Substitutions in a nanobody directed at a RelE/ParE family toxin

The target is a type II toxin-antitoxin system RelE/ParE family toxin from Bacteroidota.

Target sequence: MKRYTVVVSQTAERELSKLPARTVERIINVLKSLEQNPRPVSCRKLKGYKNLWRFRIGDYRVIYSIDDIILLVDVREAGHRKDIYNKL

Starting nanobody, numbered sequentially along the chain: QVQLQESGGGLVQAGGSLRLSCAASGSTSSIKSTGWYRQAPGKEREQVAGITSGGLTIYADSVKGRFTISRDNDTVYLQMNSLKPEDTAVYYCAASSVYFILSTSRYDYWGQGTQVTVSS

Structure prediction before any mutation:
């Protein structure tokens, strides 16, 4: 069974640090599960990007990338849905 | 180029408290995350807690509410309250130049470990 390494970018670390503690806890639990399955049914692949994925916890969304060669999940962004769209 | 030195381990009765310290020296500005790990005899090493340079923290479910990780400059602490015999293990400090909060396989630096023994 493949086991992915999950890392968090500087941007995502900063964004997670601003969120309510209960929301961060729920996000972290999903991130832990990505080590075993980086493409769970609750996540959605983003069109127009190579291996960029997202999941949602309430009004918040988390964007991460997958590299299957080095078995890496890189958490790119995390924040309120409106804030992420405005920054894109 | 980073050295980690754990301290604060020892023998304590169940329900007691201990505070572990992890002092980093060398090229410490490159450290983005620090974690505490433990290994009991016959068990795999497991993450206990982690903290990033920006203050984001994570805890294993088995220690949540009892353990607190904190950082003061180049020293990371693990406050362990309400200790149980199941917490008996060698505790290791680990550090990385990336923001690891979830994985054990990619840490760049490890300390030598400090024994924590919780008697019933």
């Amino acid at each position: 069974m493949k086991r992915y390494t999950v890392v968090v970018s500087q941007t995502a670390e900063r964004e997670l640090s601003k969120l309510p503690a209960r929301t961060v806890e729920r996000i972290i639990n999903v991130l832990k599960s990505l080590e075993q399955n980086p493409r769970p049914v609750s996540c959605r692949k983003l069109k127009g990007y190579k291996n960029l994925w997202r999941f949602r916890i309430g009004d918040y969304r988390v964007i991460y990338s997958i590299d299957d060669i080095i078995l890496l999940v890189d958490v790119r962004e995390a924040g309120h849905r409106k804030d992420i769209y405005n920054k894109l | 180029q980073v050295q980690l030195q754990e301290s604060g381990g020892g023998l304590v009765q169940a329900g007691g408290s201990l505070r572990l310290s992890c002092a980093a020296s060398g090229s410490t500005s490159s450290i983005k995350s620090t974690g505490w790990y433990r290994q009991a005899p016959g068990k795999e090493r497991e993450q206990v807690a982690g903290i990033t340079s920006g203050g984001l923290t994570i805890y294993a479910d088995s220690v949540k509410g009892r353990f607190t990780i904190s950082r003061d400059n180049d020293t990371v602490y693990l406050q362990m309250n309400s200790l149980k015999p199941e917490d008996t293990a060698v505790y290791y400090c680990a550090a990385s130049s990336v923001y690891f909060i979830l994985s054990t396989s990619r840490y760049d630096y490890w300390g030598q470990g400090t024994q924590v023994t919780v008697s019933s």

Every structure and binding effect described here is a computational prediction, not a measurement.

1. The first design combines T52F in the binder's CDR2, where threonine hydrogen-bonds to the target's E13, with S105D in CDR3, where serine grazes the target's T5. Introducing the pair increases predicted affinity, and this becomes the working design. F52 lies against the target's V8 and E13, and D105 forms a salt bridge with its R3. Either the added nonpolar contact or the charge pairing could be responsible.

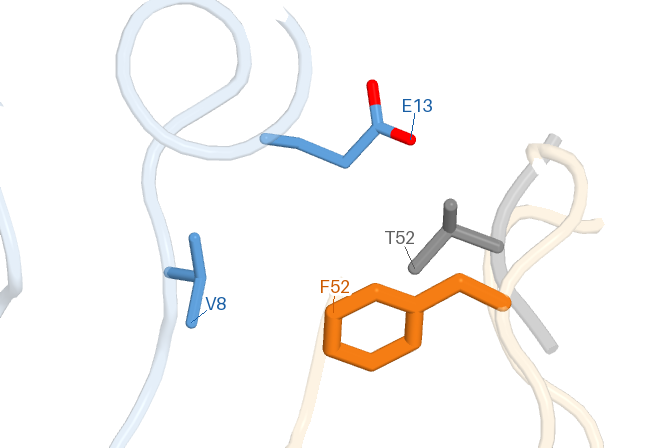
T52F beside the target's V8 and E13, with the old side chain gray, the new one orange and target residues blue. Throughout, dashed lines are the polar contacts of just the one model drawn; the text counts only contacts that most of the models share.

2. Y99H and R106P both alter CDR3. Y99 pairs its backbone with the target's V8 and contacts V8, Q10 and E13, while R106 touches the target's T5 and hydrogen-bonds to its I70 backbone. There is reason to expect weaker binding, so neither is kept. Histidine gains a hydrogen bond to E13 but loses the backbone pairing, and proline makes no lasting contact. Both losses plausibly matter.

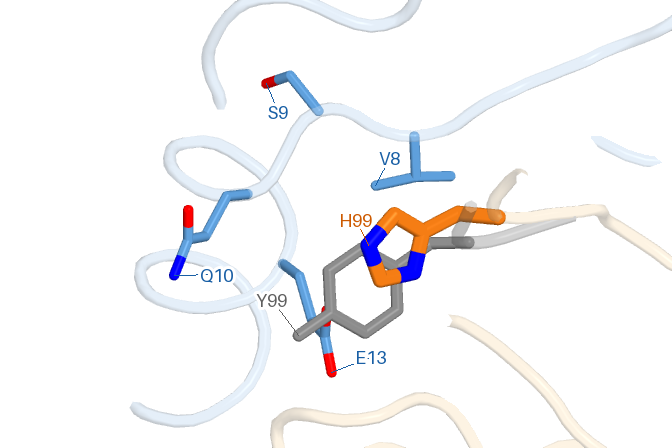
Y99H with the target's V8, S9, Q10 and E13.

3. L56V shortens a CDR2 leucine resting on the target's L16, V24 and I28, and F100G removes a CDR3 ring from its T5 and V7. Together they are a predicted loss for binding and are dropped. V56 moves to the target's E13 and S17, and G100 offers only backbone pairing with V8. Leaving both hydrophobic surfaces probably outweighs the new hydrogen bonds.

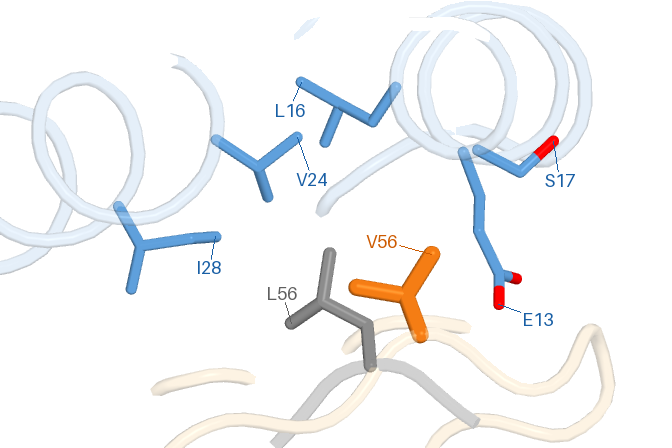
L56V with the target's E13, L16, S17, V24 and I28.

4. L56F alone places a ring where leucine meets the target's L16, V24 and I28. Introducing it sharply decreases predicted affinity, and leucine stays. The complex cannot be modelled reliably, so a poor fit of the rigid ring is only a conjecture.

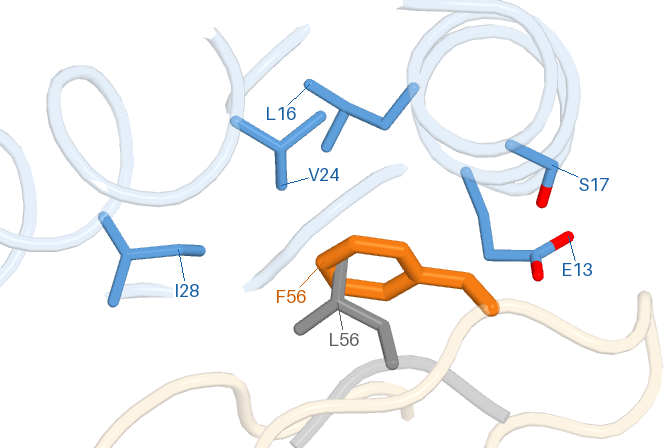
L56F with the target's L16, V24, I28 and nearby residues.

5. I101F enlarges a CDR3 residue that pairs its backbone with the target's V6 and touches V6, V8, L31 and K32. Binding is expected to weaken, and the working design stands. F101 keeps the pairing and reaches the target's I28, while the binder's L56 loses contact with that residue. The ring may crowd this hydrophobic surface.

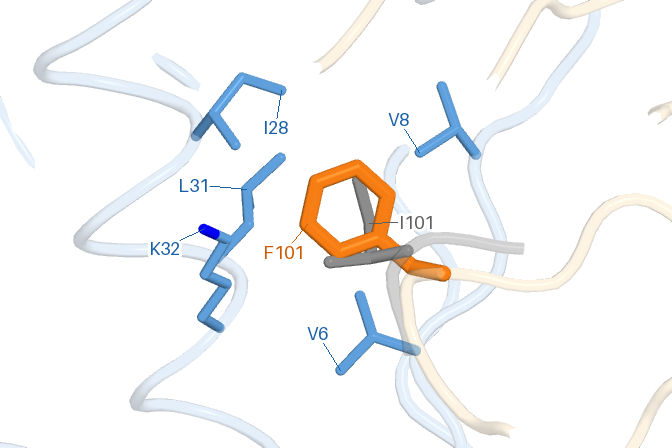
I101F with the target's V6, V8, I28, L31 and K32.

6. This design combines Y59D, F100M and I101V. The binder's Y59 makes a backbone hydrogen bond to the target's K32, F100 covers its T5 and V7, and I101 lies among its V6, V8, L31 and K32. The combination is a predicted gain for binding and becomes the working design. D59 retains the hydrogen bond, M100 contacts V7, and V101 holds V6 and L31. The binder's E44, L102 and S103 gain contacts with the target's R3, E35 and T5, respectively. Slimmer side chains may seat the loop better, though no substitution can be credited individually.

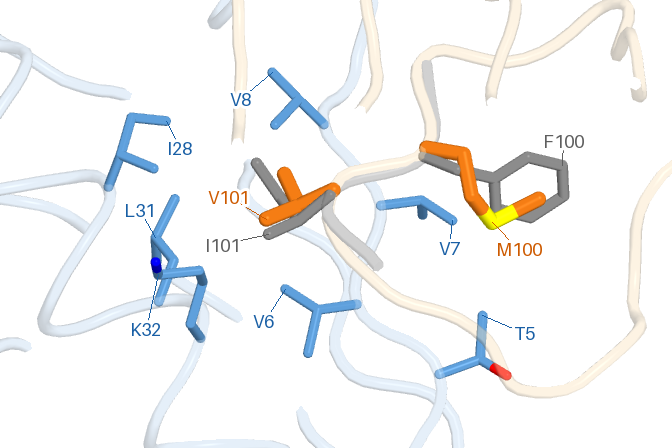
I101V and F100M with the target's T5 to V8, I28, L31 and K32.

7. F52N, G54Y and R106I come together. The binder's F52 contacts the target's V8 and E13, G54 skims E13, and R106 hydrogen-bonds to the target's T5 and the backbone of I70 and L71. Introducing them greatly decreases predicted affinity, and all are discarded. No dependable structure emerges, but isoleucine cannot supply arginine's side-chain hydrogen bonds, which may contribute.

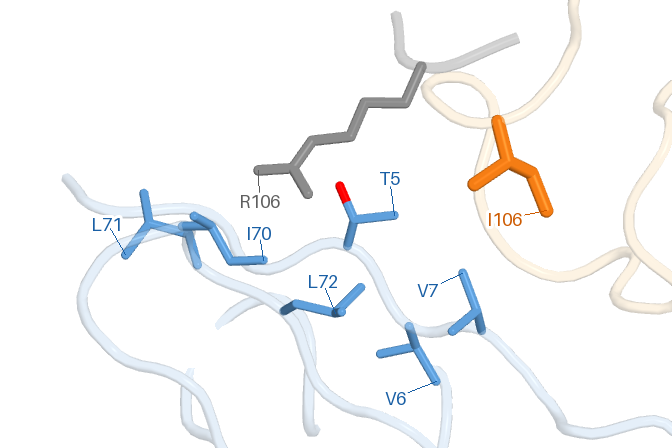
R106I with the target's T5, I70, L71 and nearby residues.

8. I58V trims a CDR2 side chain on the target's I28, and R106E reverses the charge of the residue bonded to its T5, I70 and L71. There is reason to expect much weaker binding, so the working design is retained. V58 still touches I28, but E106 has no stable partner, and the binder's L56 and S103 lose contacts. Glutamate cannot donate hydrogen bonds to backbone carbonyls, making it the likelier cause.

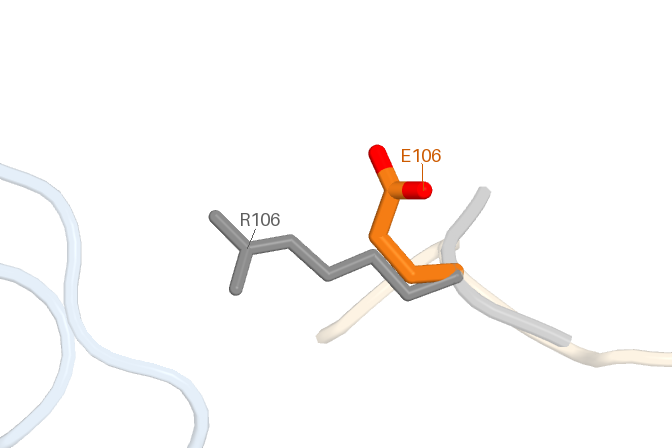
R106E, with the old binder laid onto the new pose and no target residue near enough to draw.

9. Y99K replaces the tyrosine lying along the target's V8, Q10 and E13. It is a large predicted loss for binding and is not kept. No reliable pose is found. Although lysine might pair with E13, a flexible charged chain presumably cannot replace the ring's broad surface.

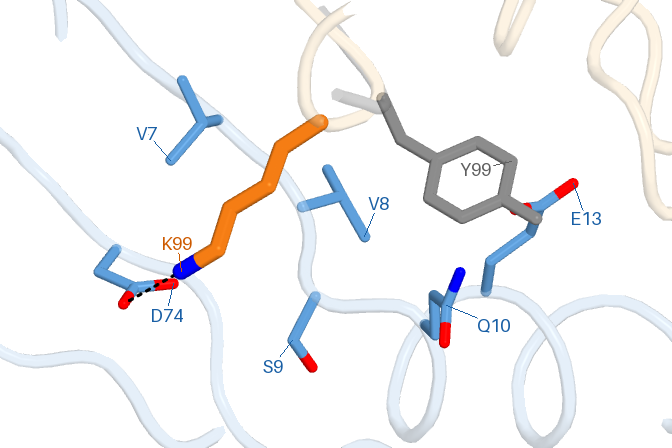
Y99K with the target's V8, Q10, E13 and nearby residues.

10. G54R adds a long cationic side chain where the binder's glycine only brushes the target's E13. Introducing it strongly decreases predicted affinity, and glycine stays. R54 forms a salt bridge with E13 but also approaches the target's R14. Repulsion, or the loss of glycine's backbone freedom, may outweigh that bridge.

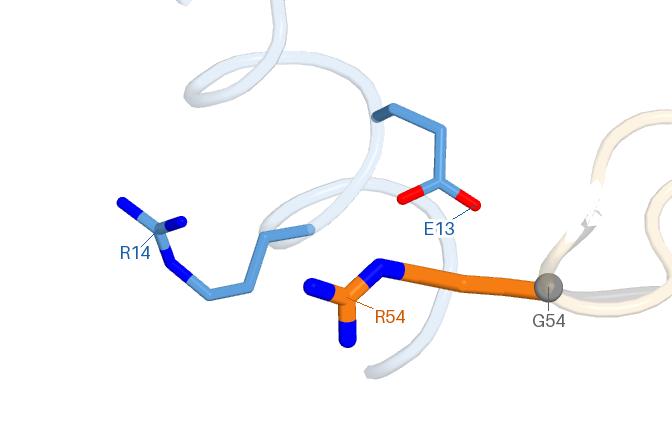
G54R with the target's E13 and R14.

11. F52G, D59E and Y99R alter the binder's contacts with the target's V8 and E13, with K32, and with V8, Q10 and E13, respectively. Binding is expected to be far weaker, and none is retained. The binder shifts, G52 scarcely reaches the target, and E59 loses its hold. R99 forms a salt bridge with the target's D74, close to the like-charged R76. Removing two rings from around V8 probably destabilizes the original arrangement.

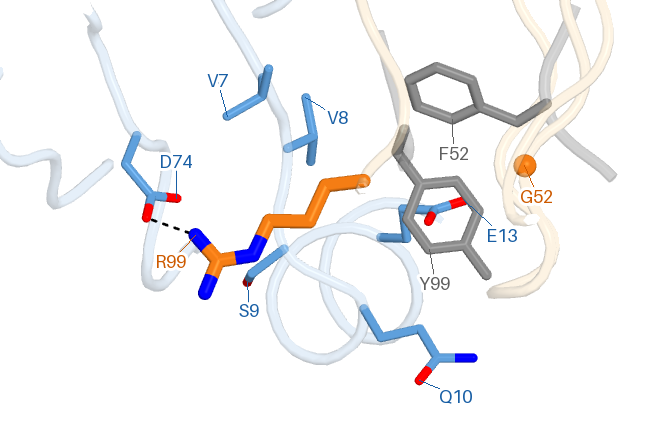
Y99R and F52G with the target's V7 to Q10, E13 and D74.

12. I58W, Y99L and M100N replace binder residues that meet the target at I28, at V8, Q10 and E13, and at V7, respectively. The set is a predicted loss for binding and is dropped. W58 contacts the target's I28 and K32, but L99 hardly engages, and N100 takes over the pairing with V8. The binder's E44 and D61 lose their salt bridges. The loop appears to slip out of register.

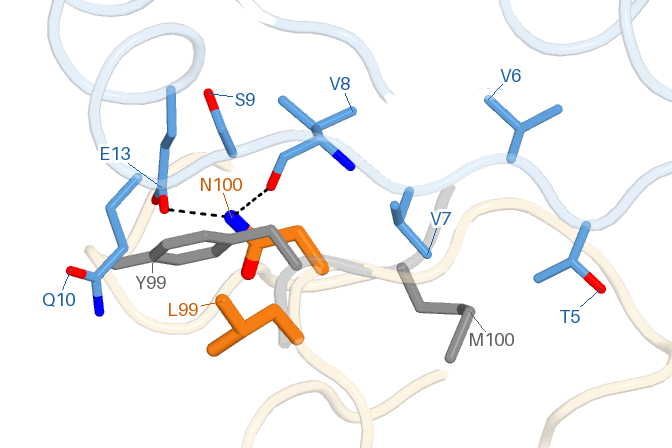
M100N and Y99L with the target's T5 to Q10 and E13.

13. G54N, Y99F and S103H change the glycine near the target's E13, the tyrosine along its V8, and a serine hydrogen-bonded to its T5. Introducing them greatly decreases predicted affinity, leaving the working design unchanged. Without a trustworthy pose, the effect of removing tyrosine's hydroxyl cannot be separated from that of enlarging the other two residues.

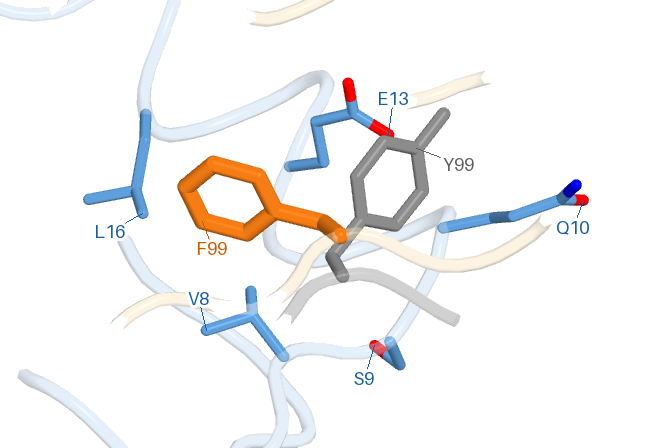
Y99F with the target's V8, S9, Q10, E13 and L16.

14. F52V shrinks the binder's contact with the target's V8 and E13. L102D accompanies it, at a CDR3 residue that pairs with the target's V6 backbone and touches K32 and E35. There is reason to expect much weaker binding, and both are discarded. The pose is uncertain, but aspartate could be repelled by E35, and valine offers V8 less surface.

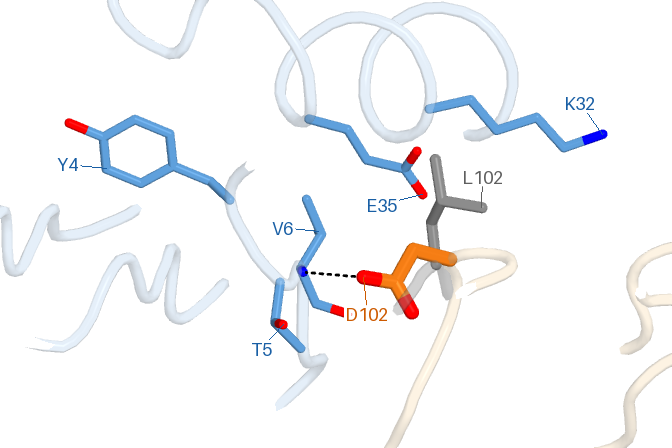
L102D with the target's V6, K32, E35 and nearby residues.

15. L102V alone shortens the leucine against the target's K32 and E35. It is a predicted gain for binding and enters the working design. V102 keeps the backbone pairing and the E35 contact, while trading K32 for contact with the target's V6. Valine's preference for extended backbone conformations may suit this pairing.

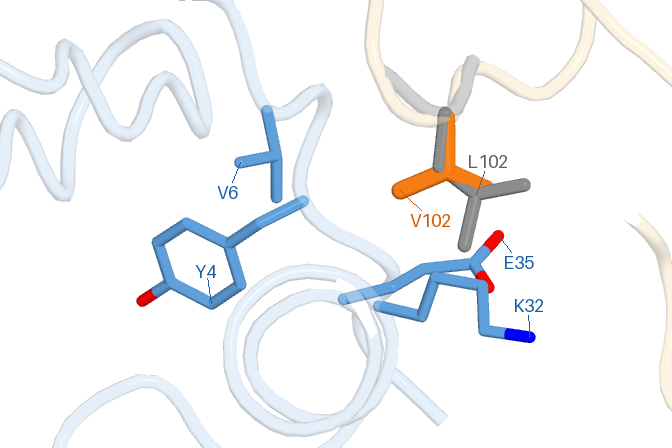
L102V with the target's Y4, V6, K32 and E35.

16. L56F is now tested with the updated CDR3, again replacing the leucine on the target's L16, V24 and I28. Introducing it decreases predicted affinity, so leucine remains. Of those residues, F56 touches only V24, suggesting that a flat ring fits the patch less well than a branched chain.

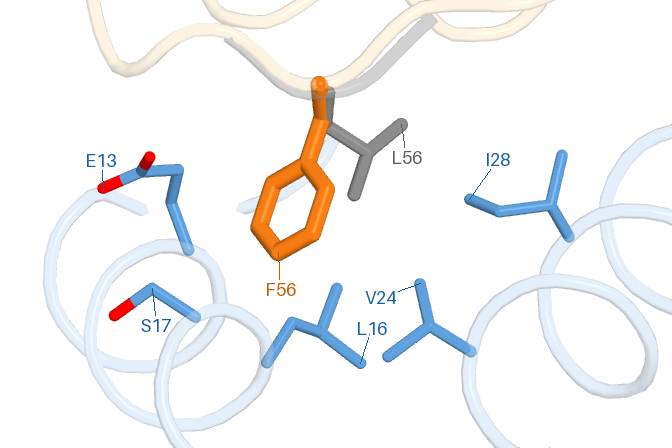
L56F with the target's E13, L16, S17, V24 and I28.

17. V101R replaces the binder's valine on the target's V6 and L31, and R106S shortens the arginine reaching its T5, I70 and L71. Binding is expected to weaken greatly, and neither is kept. No credible pose results. Charge on a hydrophobic surface and lost hydrogen bonds are both plausible causes.

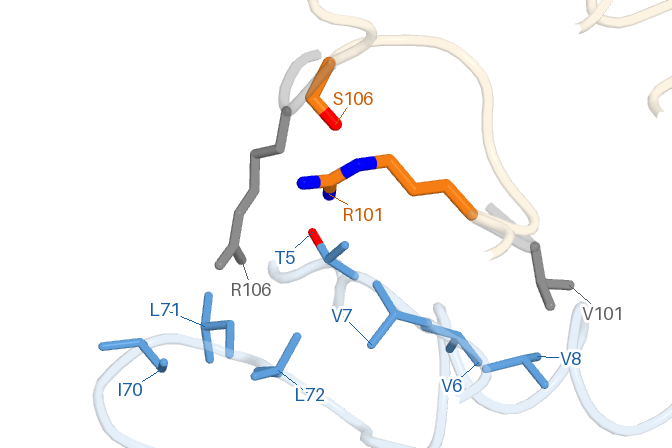
V101R and R106S with the target's T5 to V8 and I70 to L72.

18. L56G removes the binder side chain covering the target's L16, V24 and I28. It is a large predicted loss for binding and is discarded. The complex is not modelled with confidence, consistent with a need for leucine's hydrophobic contact here.

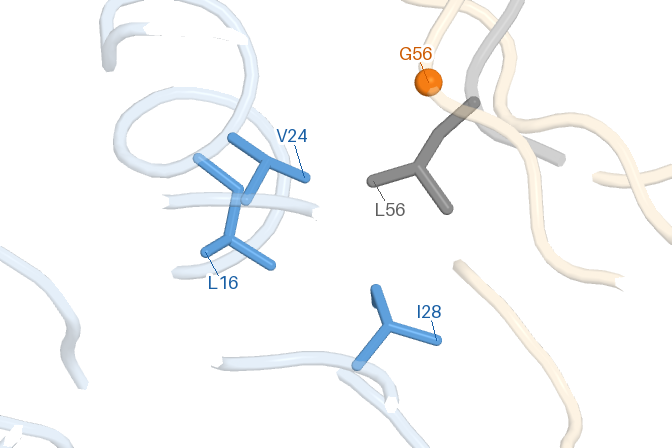
L56G with the target's L16, V24 and I28.

19. M100F restores the original ring where the binder's methionine lies on the target's T5 and V7. Introducing it sharply decreases predicted affinity, and methionine stays. The pose shifts, with F100 taking over the pairing with the target's V8 and the binder's Y99 moving to V7. Since earlier working designs accommodated F100, this slip probably depends on the substitutions made around it.

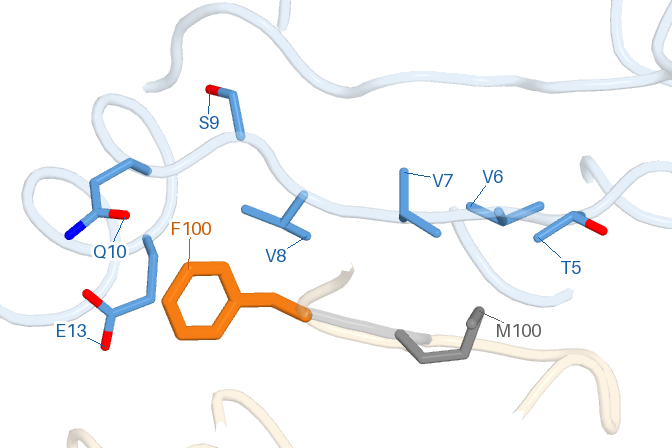
M100F with the target's T5 to Q10 and E13.

The best design overall is design 15, which carries T52F, Y59D, F100M, I101V, L102V and S105D. It is predicted to bind far better than the starting nanobody, with a confidently modelled interface.

Final sequence: QVQLQESGGGLVQAGGSLRLSCAASGSTSSIKSTGWYRQAPGKEREQVAGIFSGGLTIDADSVKGRFTISRDNDTVYLQMNSLKPEDTAVYYCAASSVYMVVSTDRYDYWGQGTQVTVSS

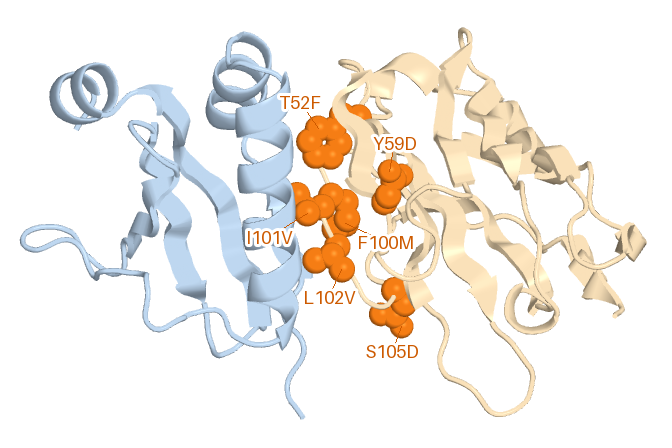
The final complex, with the target pale blue, the binder pale orange and side chains that differ from the start as orange spheres.

The predictions favor a CDR3 that runs along the target's T5 to V8 strand, with the binder's Y99 pairing with V8 and its V101 and V102 with V6. They prefer tyrosine at 99, methionine at 100 in this setting, and compact hydrophobic residues at 101 and 102. The binder's S103 and R106 hydrogen-bond to the target's T5, and arginine's length also reaches the backbone of I70 and L71.

In CDR2, the favored arrangement has a ring at 52 against the target's V8 and E13, glycine at 54, leucine at 56 on its L16, V24 and I28, and isoleucine at 58 on its I28 and K32. Framework residues E44, D61 and K64 complement the target's R3, K32 and E25. Several of these preferences rest on combined substitutions. The clearest things to avoid are resizing L56, placing positive charge at 54 or 99, and putting rings at 100 or 101 in the final loop. A new salt bridge is not predicted to help when it brings like charges together or displaces the strand pairing.